Designing a minibinder against a DUF2691 protein

An aspartate, its negative charge carried on a loop beside a patch of tyrosines and aliphatic side chains, marks this site on a DUF2691 domain-containing protein from Bacillales.

Target sequence, possibly a single domain of the protein: MKKIGINFFVNDTIHTDFLLSDILLNMIDLSWYWVRGGGENYQVEGEDYNKILTPLFNDEEVVLTGEKFIERITTTKHYVITADFKAFPTKEDIVKILDYQDFENSSCQLAIIILDTGYVSVYLKDEPIIKGFMEKAKKNGFSNINIIVADSSNPNPSLTT

Starting 63-residue binder: MPYFKDEDDVLDAYERLKKRYDELEENGDDDDDDEIKRELFLIKLRLRYLERVLEKFAEKRRR

Computed backbone of the complex, before any changes:
Amino acid sequence: MKKIGINFFVNDTIHTDFLLSDILLNMIDLSWYWVRGGGENYQVEGEDYNKILTPLFNDEEVVLTGEKFIERITTTKHYVITADFKAFPTKEDIVKILDYQDFENSSCQLAIIILDTGYVSVYLKDEPIIKGFMEKAKKNGFSNINIIVADSSNPNPSLTT
Amino acid sequence: MPYFKDEDDVLDAYERLKKRYDELEENGDDDDDDEIKRELFLIKLRLRYLERVLEKFAEKRRR
């Protein structure tokens, strides 16, 4: 059975204060380009964060360099309700990814989807990295850690929010 | 697999979160507690998300 990703829950799915960096830091190639899909991610820094709803990424920040993406998720405290990010080796490799078949047929190296305020799915081309995600998830106390395998029961899952 | 399998799961999550919101609001009568104010604000964002999920289920039923 081919291992294609990992899923887990981050703390209490009703209330969570995890960061995207808790999942992704040191697990990704800094040379990748990141494409922001849908999702609701808000800054929780500054004096008035509990009065002003400021998104973590600007509307114009749809494609980001790995350096900018990592800087944002490590230096700005944020609150994740849903997330949709895909990583590509080059800007020219960027294509629309709506489901697993799109992911598999493309150069997309990583797709992270966070739904239901704490259900995380990470799809990966590099199977050995999946073990690293499992170890990091355990270290951070995430629960219900499962390896995603290619199977006939859900052969083409949606990869969008 | 999505965490919410059906509308009942979403309703259960919504009701639990609304109860926590109400408890914090009622028991947080110390107006100086910024942590409680922060939690109430974040819970409200999550309640609004769950309301959108419920509306999607309601929309499907009307079709």
């Amino acid at each position: 059975m081919k291992k294609i990703g990992i899923n887990f829950f981050v703390n209490d799915t009703i209330h969570t204060d995890f960061l995207l960096s808790d999942i992704l830091l040191n697990m990704i190639d800094l040379s990748w380009y990141w494409v922001r899909g849908g999702g609701e991610n808000y800054q929780v820094e500054g004096e008035d964060y509990n009065k002003i709803l400021t998104p973590l990424f600007n509307d114009e920040e749809v494609v980001l360099t790995g350096e900018k993406f990592i800087e944002r998720i490590t230096t700005t405290k944020h609150y994740v309700i849903t997330a949709d990010f895909k990583a590509f080796p080059t800007k020219e490799d960027i294509v629309k990814i709506l489901d697993y078949q799109d992911f598999e047929n493309s150069s997309c190296q990583l797709a992270i989807i966070i739904l239901d305020t704490g259900y995380v799915s990470v799809y990966l081309k590099d199977e050995p990295i999946i073990k690293g995600f499992m170890e990091k998830a355990k270290k951070n106390g995430f629960s219900n850690i499962n390896i995603i395998v290619a199977d006939s029961s859900n052969p083409n899952p949606s990869l969008t929010t | 697999m999505p965490y919410f399998k059906d509308e009942d799961d979403v309703l259960d999550a919504y009701e639990r979160l609304k109860k926590r919101y109400d408890e914090l609001e009622e028991n947080g009568d110390d107006d100086d507690d910024d942590e409680i104010k922060r939690e109430l604000f974040l819970i409200k964002l999550r309640l609004r998300y769950l309301e959108r999920v419920l509306e999607k289920f309601a929309e499907k039923r009307r079709r």

That aspartate is the target's Asp116. The binder meets the site mainly with its N-terminal loop and second helix. Each candidate makes replacements in the incumbent, the best design so far, and is compared with it. All structures and binding effects here are computed estimates that experiments would have to confirm.

1. The binder's Arg46 hydrogen-bonds to the target's Tyr79 and Thr13 backbone. Its Tyr49 lies against target Ile81, Thr82 and Thr117 and hydrogen-bonds to Asp116, while Ala13 has no steady contact. Briefly, what do A13V, R46Q and Y49L do to binding? Prediction: they impair it greatly. No reliable bound arrangement emerges. Glutamine lacks arginine's reach and charge, and leucine lacks tyrosine's ring and hydroxyl, so either loss could be responsible.

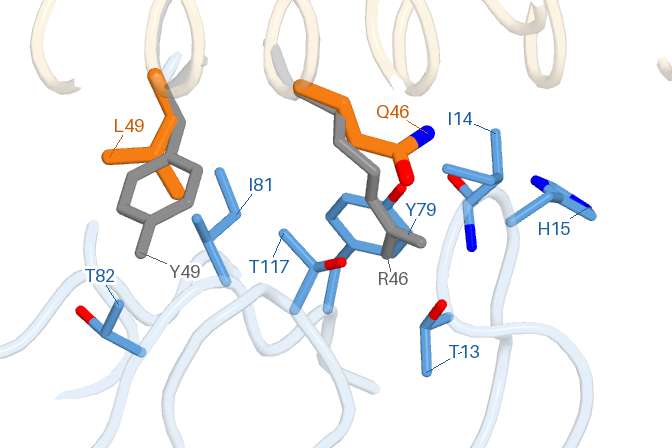
R46Q and Y49L on the earlier design's pose near target Thr13, Tyr79 and Ile81, with old side chains gray, new ones orange and target residues blue. Dashes in these pictures mark polar contacts in a single prediction; the text counts only contacts that most of the models share.

2. Binder Tyr3 rests against target Phe9, Asp116 and Tyr119, and Arg46 against Tyr79 and Thr117. What is the effect of Y3F with R46F on binding? Prediction: negative. The binder's placement becomes uncertain. Phenylalanine keeps the ring at position 3 but cannot supply arginine's hydrogen bonds, making position 46 the likelier cause.

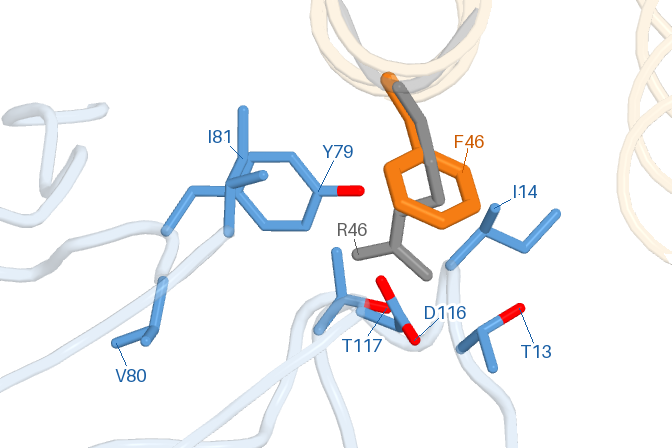
R46F near target Thr13, Tyr79 and Thr117.

3. Binder Pro2 grazes target Asp116 and Tyr119, while Leu42 and Arg46 both touch Tyr79. True or false: P2L, L42Y and R46Y would boost predicted affinity? Prediction: false; it goes down. The complex cannot be modelled with confidence. Two new rings may crowd the target's Tyr79, and a hydroxyl may be a poor substitute for arginine's charged tip.

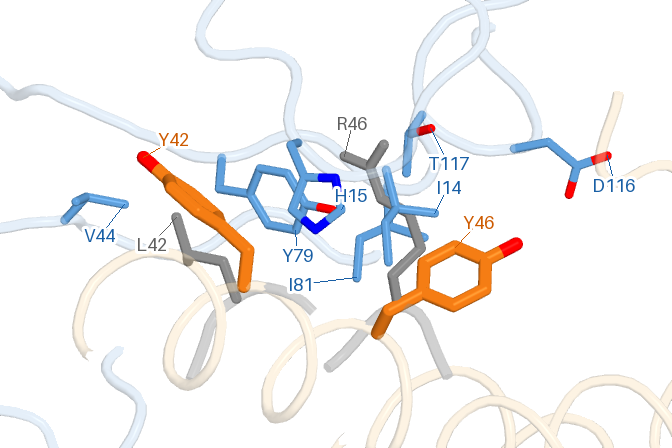
R46Y and L42Y near target Val44, Tyr79 and Thr117.

4. Binder Arg16 has no lasting target contact, whereas Arg46 bridges target Thr13 and Tyr79. Is R16M with R46L a gain, a loss or neutral for binding? Prediction: a loss, with no dependable pose. Since only Arg46 is at the interface, the inference is that hydrocarbon alone serves poorly there. The starting design remains the incumbent.

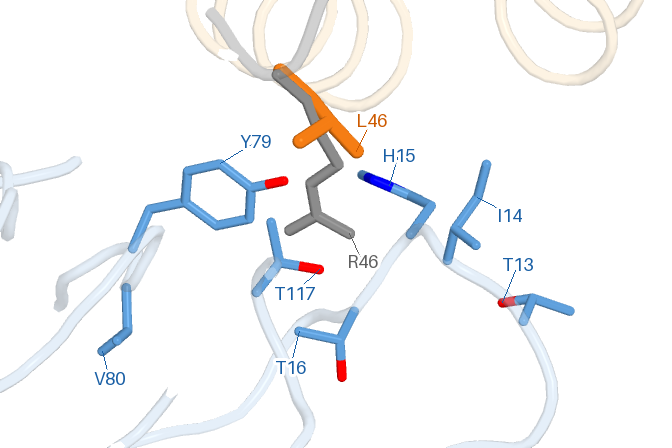
R46L near target Thr13, Tyr79 and Thr117.

5. The binder's Met1 and Pro2 both brush target Tyr119, and Pro2 also skims Asp116. Briefly, how do M1N and P2T affect binding? Prediction: they improve it greatly. Asn1 touches target Leu115 and Thr161 and hydrogen-bonds to Ser158 and Thr160. Thr2 hydrogen-bonds to Asp116, and Arg46 to Thr117, although binder Phe4 and Tyr49 each give up a backbone-mediated bond with Asp116. Small polar side chains appear to suit these hydroxyl-rich and acidic loops. Both replacements enter the incumbent.

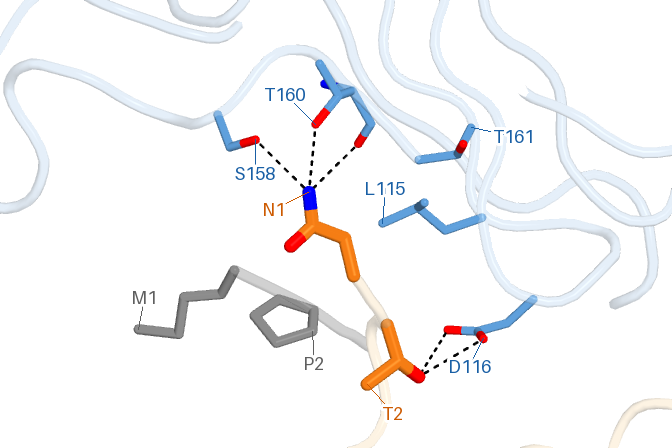
M1N and P2T near target Leu115, Asp116, Ser158, Thr160 and Thr161.

6. In this incumbent, Phe4 touches target Asp116, Arg20 has no steady partner, and Arg38 forms a salt bridge with Asp17 while leaning on the target's own Tyr49. What is the effect of F4Y, R20V and R38L on binding? Prediction: neutral. Tyr4 and Leu38 keep the packing contacts, and Val20 meets target Thr13 and Ile14. That added contact may offset the lost salt bridge. The incumbent stands.

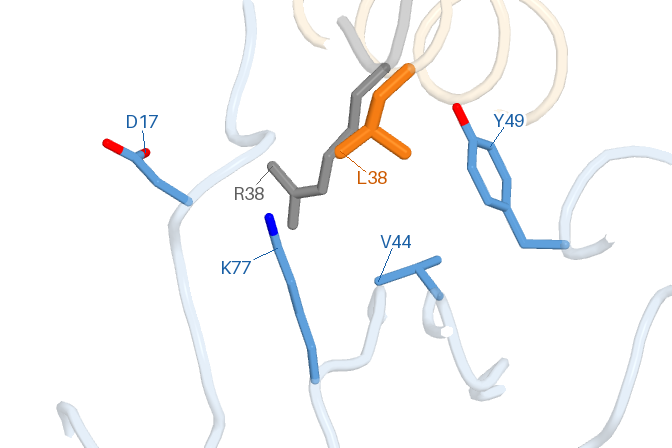
R38L near target Asp17, Val44 and Tyr49.

7. Binder Tyr3 contacts target Phe9 and Tyr119 and bonds to Asp116 through its backbone; Glu39 has no steady contact. True or false: Y3E with E39K would raise predicted affinity? Prediction: false; it falls. Glu3 keeps the backbone bond and Tyr119 but loses Phe9. Lys39 reaches target Thr16 and Arg46 pairs with Asp12, but binder Glu35 now sits near Asp17. Acids placed near acids, including Glu3 near Asp116, plausibly outweigh the gains.

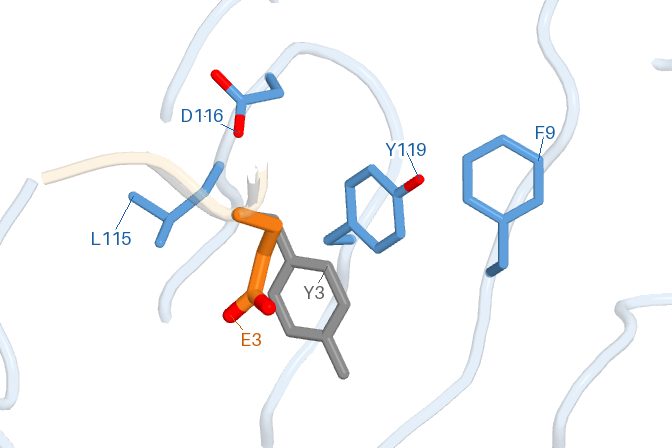
Y3E near target Phe9, Asp116 and Tyr119.

8. Binder Asn1 hydrogen-bonds to target Ser158 and Thr160, and binder Tyr49 covers Ile81 and Thr82 while bonding to Asp116. How should we label N1H with Y49V for binding: gain, loss or neutral? Prediction: a large loss. No trustworthy pose is found. Valine is probably too short to fill the tyrosine's place, though histidine may also disturb the terminal hydrogen bonds.

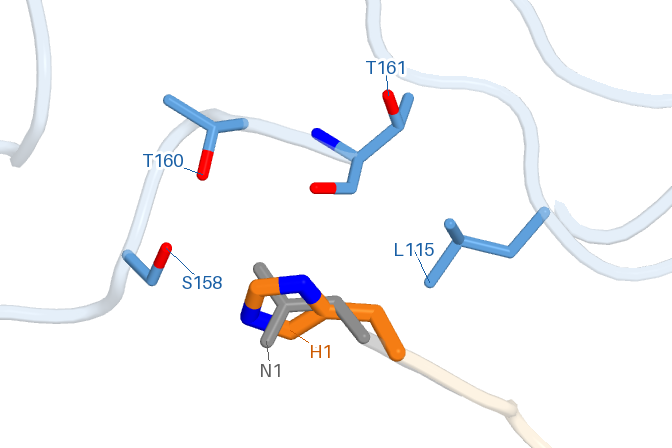
N1H near target Leu115, Ser158, Thr160 and Thr161.

9. Binder Leu42 touches target Asp17, Val44 and Tyr79, binder Tyr49 sits on Ile81 and Thr82, and Arg20 has no regular partner. Briefly, what do R20H, L42G and Y49Q do to binding? Prediction: they impair it severely, leaving the pose unresolved. Glycine removes a side chain and tends to loosen helices, while glutamine offers no aromatic face. Either could undermine the second helix's fit.

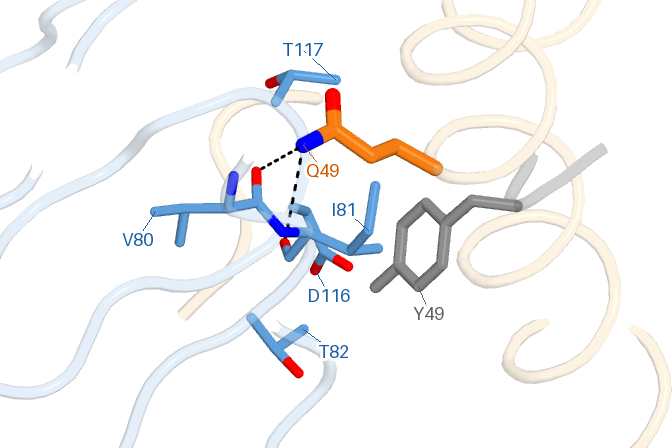
Y49Q near target Ile81, Thr82, Asp116 and Thr117.

10. Binder Leu45 nestles against target Leu53 and Tyr79, and Val53 just reaches Asp116. What is the effect of L45Q with V53F on binding? Prediction: negative. Gln45 retains only Tyr79, and Phe53 remains marginal. Binder Phe41 shifts from target Leu53 to Tyr79, and binder Tyr49 loses Thr82. A polar amide probably fits this hydrophobic patch poorly.

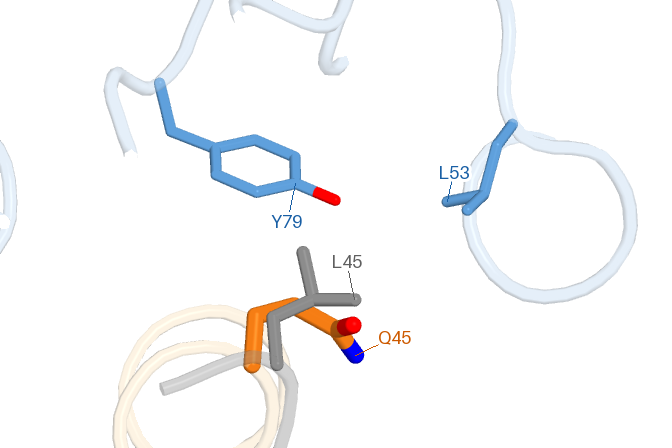
L45Q near target Leu53 and Tyr79.

11. Binder Tyr3 touches target Phe9 and Tyr119, Phe4 touches Asp116, and Arg38 pairs with Asp17. True or false: Y3P, F4Y and R38L would boost predicted affinity? Prediction: true; it goes up. Pro3 settles against target Leu115, Asp116 and Tyr119, Tyr4 hydrogen-bonds to Asp116, and Leu38 meets target Val44 and Tyr49. Arg46 trades its Thr117 bond for a salt bridge with Asp12, and Thr2 releases Asp116. Proline may stiffen the loop and position Tyr4. F4Y and R38L also appear in neutral candidate 6, which hints at proline's role, but R20V there clouds the comparison. All three are carried forward.

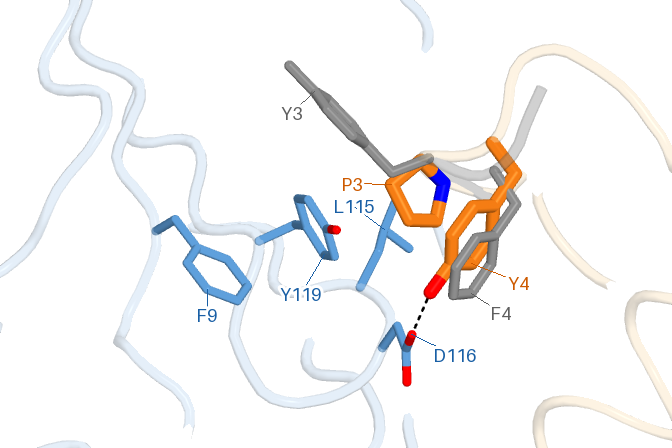
Y3P and F4Y near target Phe9, Leu115, Asp116 and Tyr119.

12. Binder Pro3 now rests on target Leu115, Asp116 and Tyr119, Leu42 on Thr16 and Tyr79, and Tyr49 on Ile81, Thr82 and Asp116. Are P3A, L42W and Y49F a gain, a loss or neutral for binding? Prediction: a large loss, with no credible placement. Alanine may relax the loop, and tryptophan may be too bulky. The incumbent's Tyr49 shows no hydrogen bond to the target, so we cannot simply blame the missing hydroxyl.

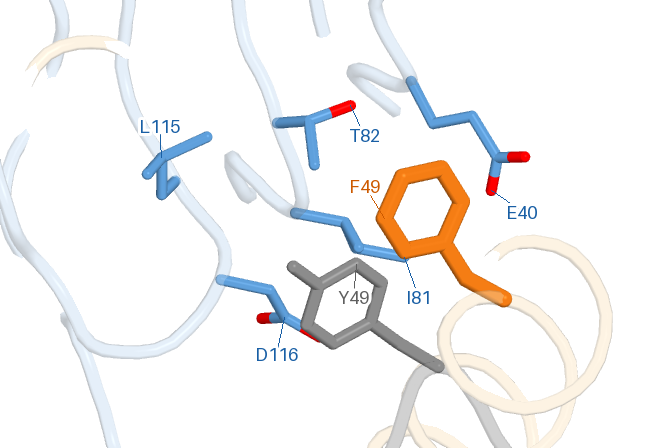
Y49F near target Glu40, Ile81, Thr82 and Asp116.

13. Binder Asp30 lies in a loop with no steady target contact, and Leu50 only skims target Asp116. Briefly, how do D30R and L50R affect binding? Prediction: they improve it. Arg50 forms a salt bridge with Asp116 and Leu45 gains Ile81, although Asn1 loses some of its hold on the target's C-terminal loop. The charge pairing is the likely benefit; Arg30 finds no partner but could help through overall charge. This candidate becomes the incumbent.

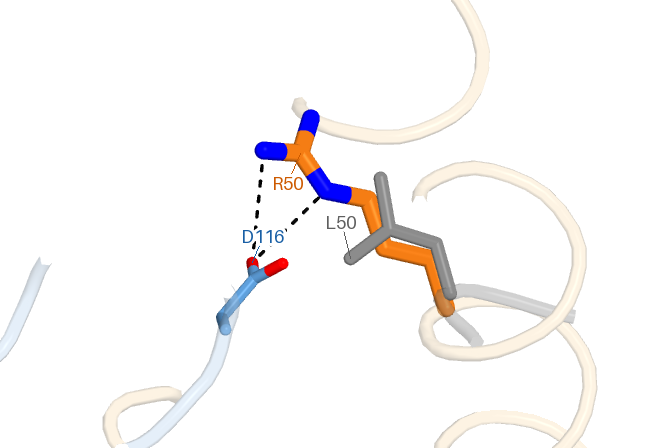
L50R beside target Asp116.

14. Binder Glu39 and Ile43, on the second helix, have no persistent target contacts. What is the effect of E39Q with I43L on binding? Prediction: neutral. Neither new side chain engages the target, as we might expect of mild changes outside the contact surface. The incumbent stays.

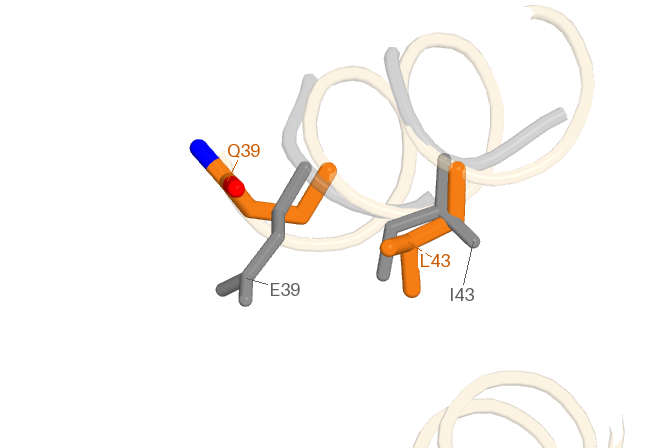
E39Q and I43L, with no target residue close enough to be drawn.

15. Binder Ile36, Glu39 and Phe57 likewise lack steady contacts. True or false: I36V, E39Q and F57L would raise predicted affinity? Prediction: false; it stays about level. The new residues also miss the target, and the helix seems to tolerate them. None is kept.

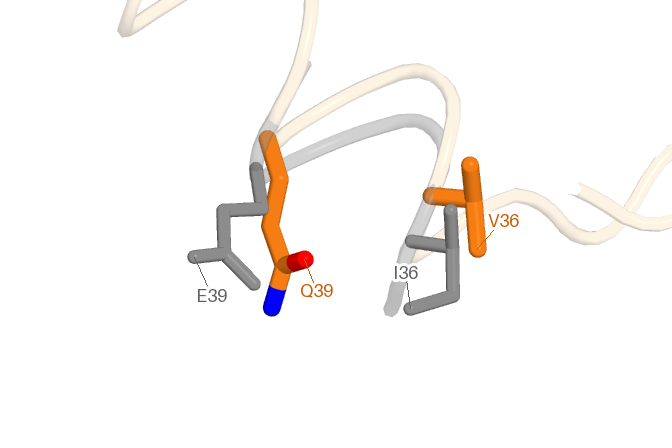
I36V and E39Q, with no target residue near enough to be shown.

16. Binder Arg50 pairs with target Asp116, while Ala13 and Leu40 have no steady contacts. How should we label A13T, L40I and R50L for binding? Prediction: a loss. Thr13 and Leu50 merely graze Asp116, and Ile40 stays out of contact. Binder Asn1 regains its earlier bonds, but Arg20 loses a salt bridge with target Asp12 and Leu45 leaves Ile81. With Arg30 still present, this supports a role for Arg50, though it does not isolate one.

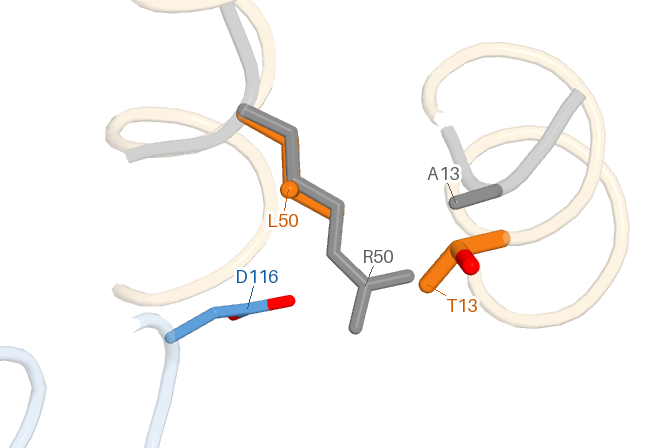
R50L and A13T near target Asp116.

The best design overall is candidate 13, carrying M1N, P2T, Y3P, F4Y, D30R, R38L and L50R. It is predicted to bind far better than the start, through a confidently modelled interface.

Final sequence: NTPYKDEDDVLDAYERLKKRYDELEENGDRDDDDEIKLELFLIKLRLRYRERVLEKFAEKRRR

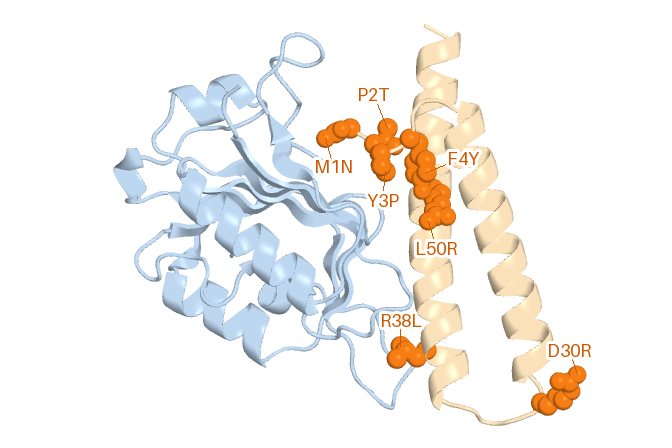
The whole final complex, with the target pale blue, the binder pale orange and side chains that differ from the start as orange spheres.

What, then, does this target want? The predictions favor positive charge facing its acids: binder Arg50 at Asp116, Arg46 and Arg20 at Asp12, and Arg52 at Glu40. Between these they favor hydrophobic and aromatic side chains, with binder Phe41 on target Leu53, Leu42 on Tyr79, Leu45 on Tyr42 and Ile81, and Tyr49 across Ile81, Thr82 and Asp116. In the binder's N-terminal loop, they favor small polar residues first, with Asn1 bonding to the Thr160 backbone, then Pro3 against Leu115 and Tyr119, and Tyr4 donating a hydrogen bond to Asp116.

They disfavor an acid at binder position 3, a polar side chain at 45, glycine or bulky rings at 42, and any of the tested replacements of Arg46 or Tyr49. Because every candidate combines replacements, these preferences for single positions remain inferences.